Our target is bS16, a protein of the small ribosomal subunit. The site we are looking at brings together a strand with an exposed backbone edge, the loops around it, and a helix bearing aromatic and charged side chains. Our binder is a nanobody, and residues are numbered sequentially along each chain, with no antibody scheme.

Here is the target: MLKIRLARGGAKKRPFYSIVVTDSRNPRDGRFLEKLGTYNPMLARDHADRITLNDERATHWLKFGAQPTDRVARFLADRGLRAPVVHKETPKQSAPKAKAQERAKAAADAA

And here is the starting nanobody: QVQLVESGGGSVQAGGSLRLSCAASGRTSSLNAMAWFRQAPGKERENVAVIWFIGDITYYAESVKGRFTISRDNAKNTVYLQMNSLKPEDTAVYYCAARTSGDYPSDYVGGYDYWGQGTQVTVSS

A model of the two together, with the target as the first chain:
């Protein structure tokens, strides 16, 4: 099962998370298929870099059937992206907006 | 270090098939994914297909979905691209690529650490 989850990194006292696509059969130790963004809880809630996300890639993996964890699902909802319908069969999912692609590029450059 | 060697390119008429191979050698146990890219004259290199070593997950560009199949043979450390129903617009140099991390989108050229020399595929109408 494909999941989108937070993977903890950074220093022991300075938590920093990557938002990653994983296979549930390999949950250990940061092995993942693709990094979609970052979450830095040390930044203020309105800080532009607190949550970075490549919306196009997140949409791709959601359409591919990846299941977001609860915290990631909130991040996706806040950005207007659709989560896969895990408990309902809905063959007519709409495509999300493409504009967040530039923010993911900027976040990658900042790192 | 990983070395990639491609084979199987050539010329074929539209509607035909070709199978590309990419043999990987060296420290292949650390690879995250392998992919095929292609570059037509005057165009940017574009992703065609990806295979992740985690879970045998595959991805295809829309332009090749349903016609191309990426697969691997773990015993030989070899990845294949089976190309069916070929069209003239599939004409390009095809490159095998491998990456050790998933820090970049899987279709991003700059996210791949190792590249083959490329093999020409020519599809005539």

Every structure and every verdict on binding here comes from computation, and none from experiment.

At the outset, the binder's CDR1 meets the target's Phe32, CDR2 lies over the target's Leu33 and Trp61, and CDR3 reaches the target's Glu34, Lys35 and Arg57. Each round alters the best design so far, which we call the reference.

Round one puts glycine in place of Asp103 and proline in place of Ser106, both in CDR3. The variant is predicted to perform far worse than the reference. Asp103 only grazes the target, but Ser106 hydrogen-bonds to the target's Arg57 and, through its backbone, to Glu34. The variant has no reliable pose. Proline lacks both a hydroxyl and a backbone NH, a plausible cause, though glycine may also loosen the loop.

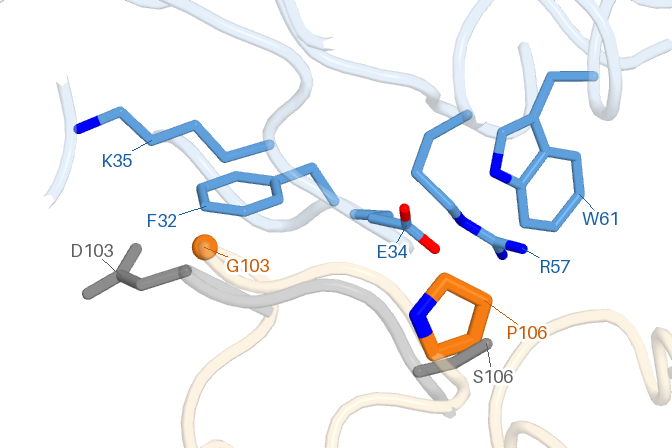
Gly103 and Pro106 are laid onto the earlier pose near the target's Glu34, Lys35 and Arg57, with old side chains gray, new ones orange and target residues blue. Each close-up shows one of several predicted models, with close polar atoms joined by dashes; the text goes by what most predictions agree on, which may be fewer bonds.

Round two puts valine in place of Ile57, in CDR2. The modelled interaction gains strength over the reference. Valine keeps isoleucine's contacts with the target's Leu2, Leu33 and Phe64 and adds Trp61, while the binder's Ile54 leaves the target's Asn26. Perhaps the shorter side chain settles more comfortably into this hydrophobic patch. We carry Val57 forward.

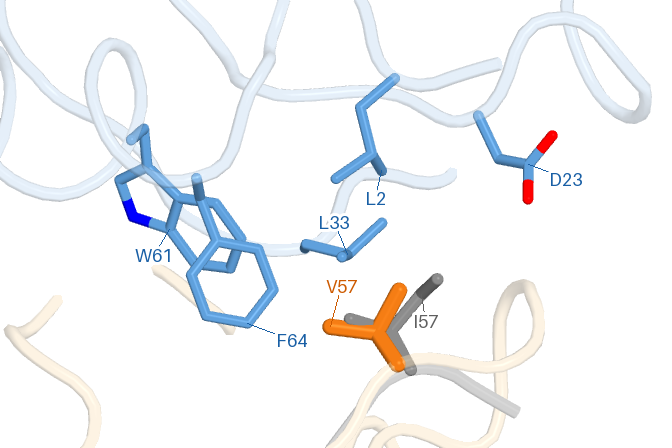
Valine replaces Ile57 beside the target's Leu2, Leu33, Trp61 and Phe64.

Round three puts tryptophan in place of Gly102, in CDR3. Predicted affinity declines steeply. Glycine makes a backbone-to-backbone hydrogen bond with the target's Lys35, and with tryptophan no convincing pose emerges. Main chains that approach so closely probably leave no room for a large ring.

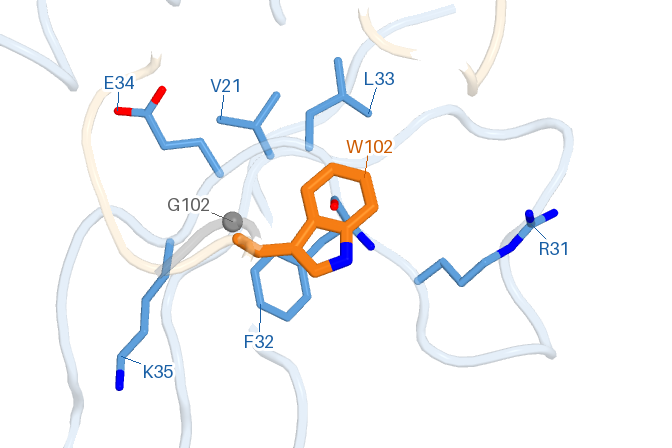
Trp102 is laid onto the earlier pose near the target's Phe32, Leu33, Glu34 and Lys35.

Round four puts serine in place of Tyr104, also in CDR3. Against the target, this variant is expected to perform worse than the reference. Both residues merely brush the target's Glu34. Elsewhere, the binder's Ser106 gains a hydrogen bond to Glu34, and its Val57 loses the target's Phe64. The direct contacts don't explain the decline, and we keep tyrosine.

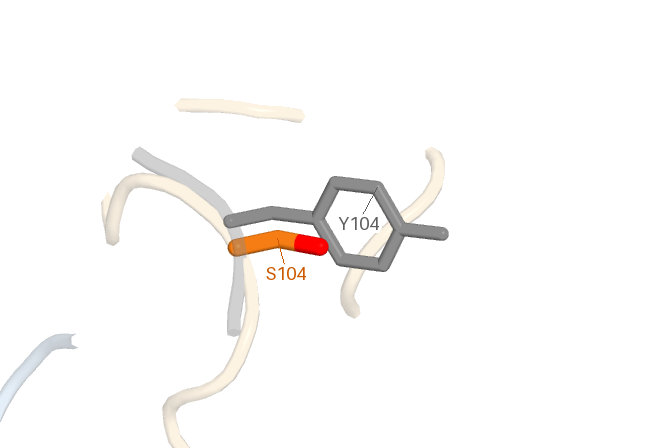
Serine replaces Tyr104, with no target residue near enough to draw.

Round five puts tyrosine in place of Trp52, in CDR2. The computed interaction loses a great deal of strength. Both rings rest against the target's Leu33 and Trp61, but tryptophan also hydrogen-bonds to the backbone of Leu33, whereas tyrosine bonds to Glu34. It seems that an aromatic ring is not enough, and that the indole's bond to the strand matters.

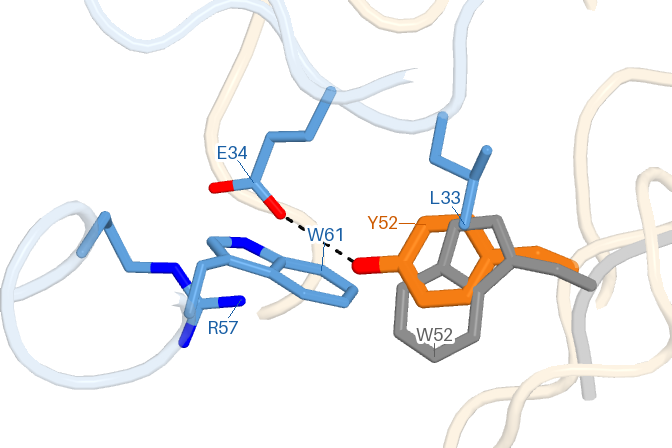
Tyrosine replaces Trp52 among the target's Leu33, Glu34 and Trp61.

Round six puts alanine in place of Gly102 and leucine in place of Tyr104. Predicted affinity falls far below the reference. Glycine bonds to the backbone of the target's Lys35 and tyrosine skims Glu34, but the variant cannot be placed with confidence. Even a methyl group may be too much at 102, although leucine could share the blame.

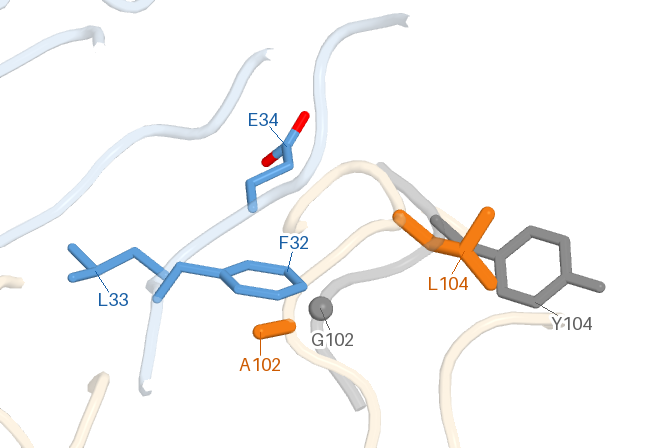
Ala102 and Leu104 are laid onto the earlier pose near the target's Phe32, Leu33 and Glu34.

Round seven puts tryptophan in place of Asn32, in CDR1, and glutamate in place of Asp56, in CDR2. The variant is predicted to perform better than the reference. Asparagine's hydrogen bond to the backbone of the target's Phe32 gives way to tryptophan lying across Gly30, Arg31 and Phe32. Aspartate grazes the target's Asp23 and Arg25, while glutamate makes no lasting contact.

Nearby, the binder's Leu31 gains a backbone hydrogen bond to the target's Arg31, and its Val57 trades the target's Phe64 for Asp23. The broad indole is an appealing explanation, but the changes arrive together, and we carry both forward.

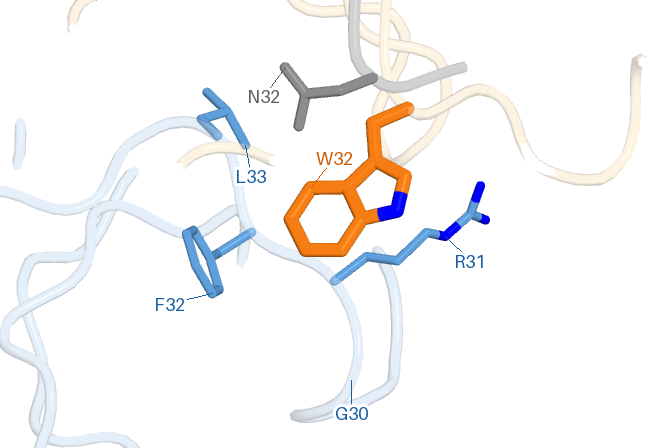
Tryptophan replaces Asn32 beside the target's Gly30, Arg31 and Phe32.

Round eight puts methionine in place of Tyr104. The modelled interaction keeps about the strength of the reference, which stays as it is. Methionine, like tyrosine, hardly reaches the target's Glu34. Since serine fares worse here, bulk may help support the binder's own loop.

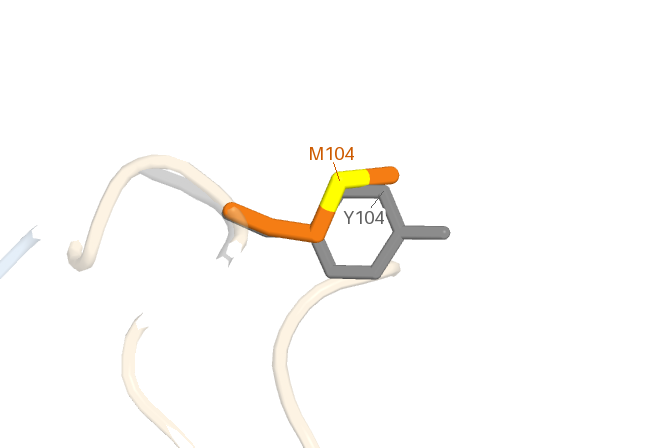
Methionine replaces Tyr104, with no target residue within drawing distance.

Round nine puts leucine in place of Thr58, in CDR2, and valine in place of Gly102. Expected affinity drops sharply. Threonine has only a glancing contact with the target's Phe64, glycine holds the backbone of Lys35, and the variant has no dependable pose. We can't separate the changes, but crowding at 102 would fit the tryptophan and alanine results too.

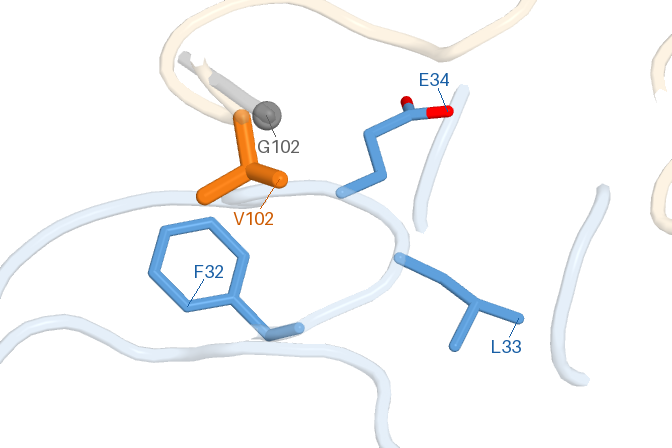
Val102 is laid onto the earlier pose near the target's Phe32, Leu33 and Glu34.

Round ten puts tyrosine in place of Leu31 and asparagine in place of Trp32, both in CDR1. The variant is computed to perform worse than the reference. Leucine's backbone bond to the target's Arg31 disappears, and tyrosine finds no steady partner. Asparagine recovers its bond to the backbone of the target's Phe32 but gives up tryptophan's broad packing, and the binder's Val57 loses the target's Asp23. The recovered bond apparently cannot cover these losses.

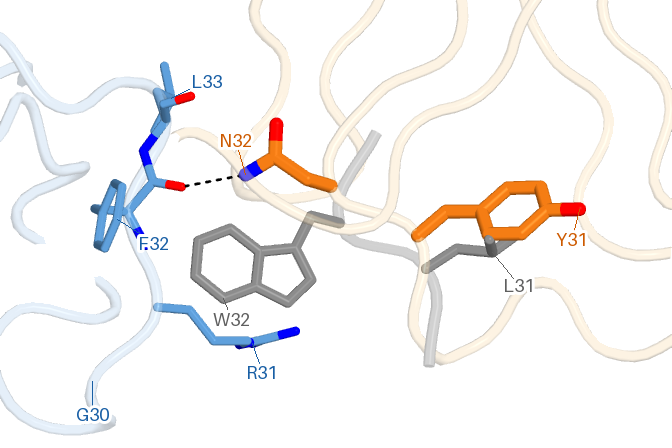
Tyr31 and Asn32 appear beside the target's Gly30, Arg31 and Phe32.

Round eleven puts valine in place of Ile54, in CDR2, and proline in place of Asp107, in CDR3. The predicted interaction is much weaker. In the current reference, isoleucine nestles against the target's Asn26, Arg31, Phe32 and Leu33, and aspartate forms a salt bridge with Arg57. The variant yields no trustworthy pose. Valine offers less surface, while proline removes the charge and constrains the loop, so either could be responsible.

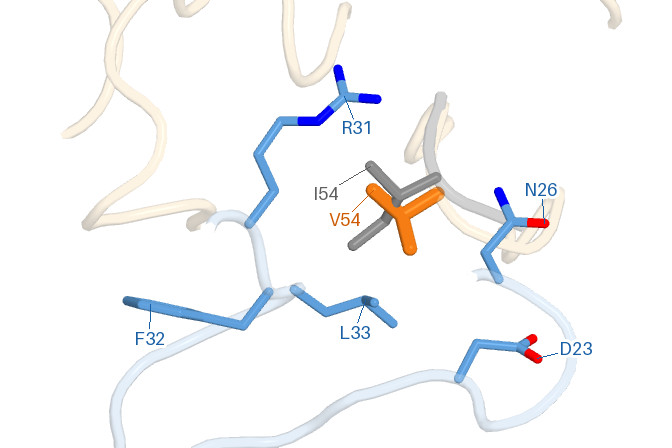
Val54 is laid onto the earlier pose near the target's Asn26, Arg31, Phe32 and Leu33.

Round twelve puts tyrosine in place of Ile54. Predicted affinity shows no real departure from the reference. Tyrosine keeps isoleucine's packing partners and adds a hydrogen bond to the backbone of the target's Phe32. The binder's Gly55 gains a backbone bond to the target's Arg25, but its Arg99 loses one to the backbone of the target's Leu33. A ring fits, then, with gains and losses perhaps cancelling. Isoleucine stays.

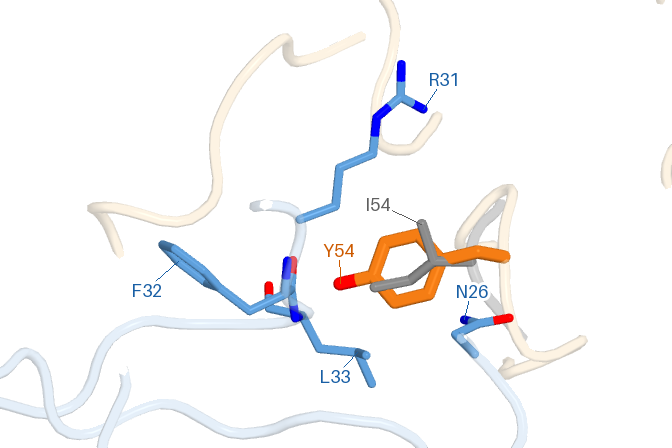
Tyrosine replaces Ile54 among the target's Asn26, Arg31, Phe32 and Leu33.

Round thirteen puts valine in place of Ser106 and glutamine in place of Asp107. This variant is expected to perform worse than the reference. Serine's hydrogen bonds to the target's Glu34 and Arg57 dwindle to light touches, and aspartate's salt bridge with Arg57 becomes a neutral hydrogen bond. The binder's Arg99 also lets go of the target's Leu33. This charged corner seems to want well-matched polar partners.

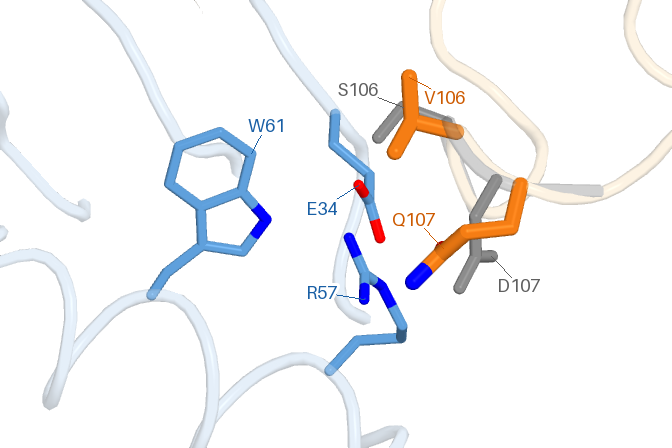
Val106 and Gln107 appear beside the target's Glu34, Arg57 and Trp61.

Round fourteen puts glycine in place of Asp103 and proline in place of Ser106, now on the current reference. The modelled interaction weakens drastically. As before, we give up aspartate's faint contacts with the target's Phe32 and Lys35 and serine's bonds to Glu34 and Arg57, and no credible pose results. The gains in the other loops do not rescue this pair.

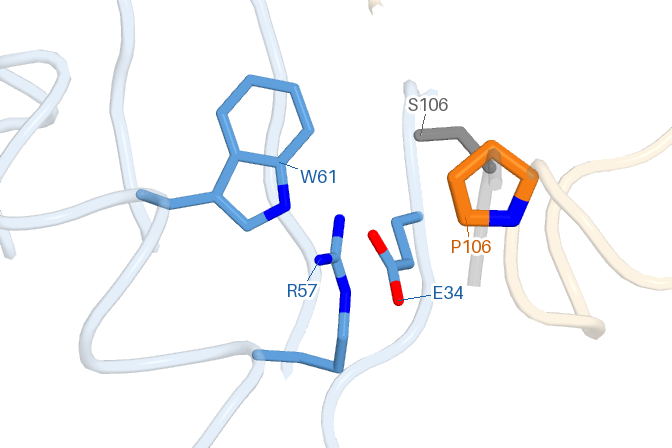
Proline replaces Ser106 near the target's Glu34, Arg57 and Trp61.

Round fifteen puts leucine in place of Trp32. Computed affinity declines a long way. Leucine still touches the target's Arg31 and Phe32 but misses Gly30, and the binder's Arg99 loses its bond to the target's Leu33. Hydrophobicity alone seems insufficient, since leucine offers neither tryptophan's flat face nor asparagine's hydrogen bond.

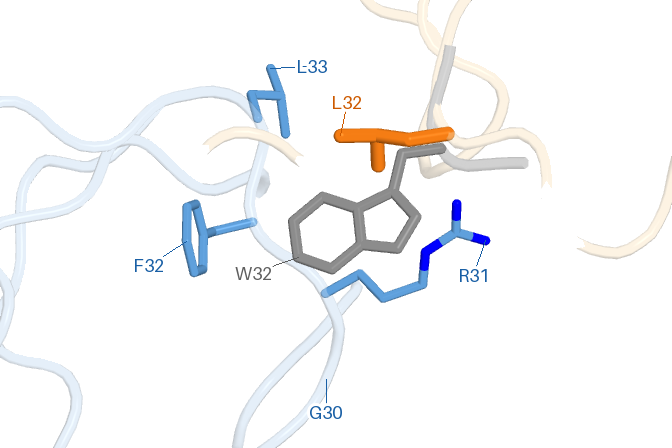
Leucine replaces Trp32 beside the target's Gly30, Arg31 and Phe32.

Round sixteen puts arginine in place of Trp52 and proline in place of Val57. The variant is predicted to perform far worse than the reference. Tryptophan grips the target's Leu33 and Trp61, valine sits against Leu2, Asp23 and Leu33, and without them the pose is uncertain. Arginine brings charge to a hydrophobic patch and proline may distort CDR2, and either could do the damage.

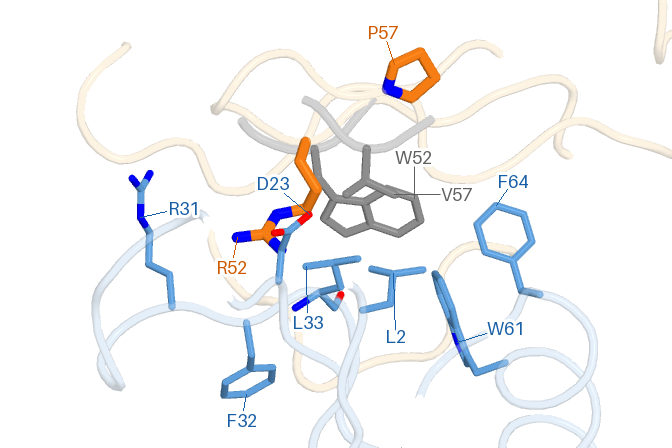
Arg52 and Pro57 are laid onto the earlier pose near the target's Leu2, Asp23, Leu33 and Trp61.

Round seventeen puts phenylalanine in place of Ile54 and glutamine in place of Tyr59, both in CDR2. The computed interaction gains strength over the reference. Phenylalanine retains the target's Arg31, Phe32 and Leu33, though not Asn26. Where tyrosine only leans on the target's His60, glutamine hydrogen-bonds to it and lies along His60, Trp61 and Phe64.

The binder's Gly55 gains a backbone bond to the target's Arg25, while its Leu31 loses the target's Arg31 and its Val57 loses Leu2. Flexible glutamine may follow the helix better than a rigid ring, but neither change is tested alone. Both go forward.

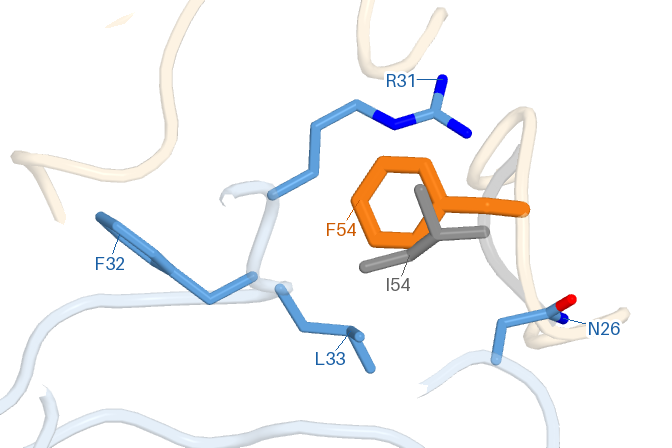
Phenylalanine replaces Ile54 near the target's Asn26, Arg31, Phe32 and Leu33.

Round eighteen puts leucine in place of Phe54 and aspartate in place of Ser106. Predicted affinity falls steeply. Leucine touches the target's Asn26 and Arg31 but loses Phe32 and Leu33. Serine hydrogen-bonds to both the target's Glu34 and Arg57, whereas aspartate forms a salt bridge with Arg57 while crowding the like charge of Glu34. The binder's Arg99 also loses the target's Leu33. Repulsion and poorer packing may both contribute.

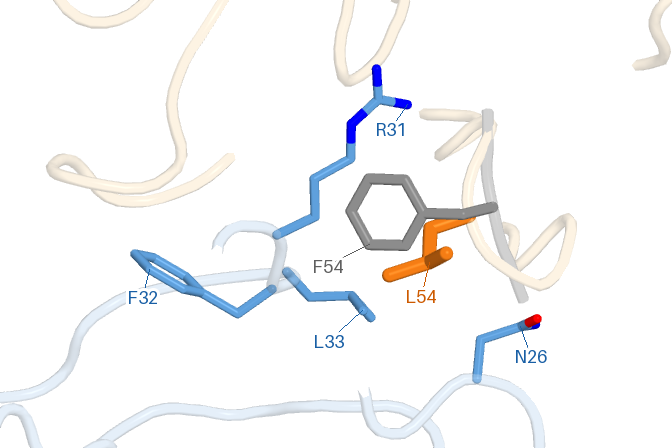
Leucine replaces Phe54 near the target's Asn26, Arg31, Phe32 and Leu33.

The best design, then, comes from round seventeen and carries Trp32, Phe54, Glu56, Val57 and Gln59. It is predicted to bind far better than the start, with a confidently modelled interface.

Here is its sequence: QVQLVESGGGSVQAGGSLRLSCAASGRTSSLWAMAWFRQAPGKERENVAVIWFFGEVTQYAESVKGRFTISRDNAKNTVYLQMNSLKPEDTAVYYCAARTSGDYPSDYVGGYDYWGQGTQVTVSS

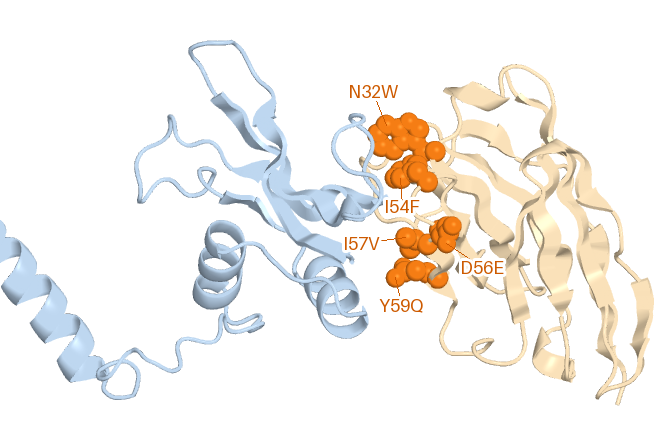
The final complex has the target in pale blue, the binder in pale orange, and side chains that differ from the start as orange spheres.

So what does this target want? The predictions favor a binder that hydrogen-bonds to the exposed strand backbone, with Trp52 and Arg99 meeting the target's Leu33 and Gly102 meeting Lys35. Around the target's Arg31 and Phe32, they favor tryptophan at binder position 32 and isoleucine or an aromatic ring at 54. They favor a compact valine at 57 against the target's Leu33 and, alongside Phe54, glutamine at 59 against the helix.

In CDR3, they favor a bulky residue at 104, the retained Pro105 against the target's Arg57, a small neutral hydrogen-bonder at 106 between the target's Glu34 and Arg57, and a negative charge at 107. They argue against any side chain at 102, tyrosine at 52 and leucine at 32. More tentatively, because these come only in pairs, they warn against new prolines in the contact loops and an acid beside the target's Glu34.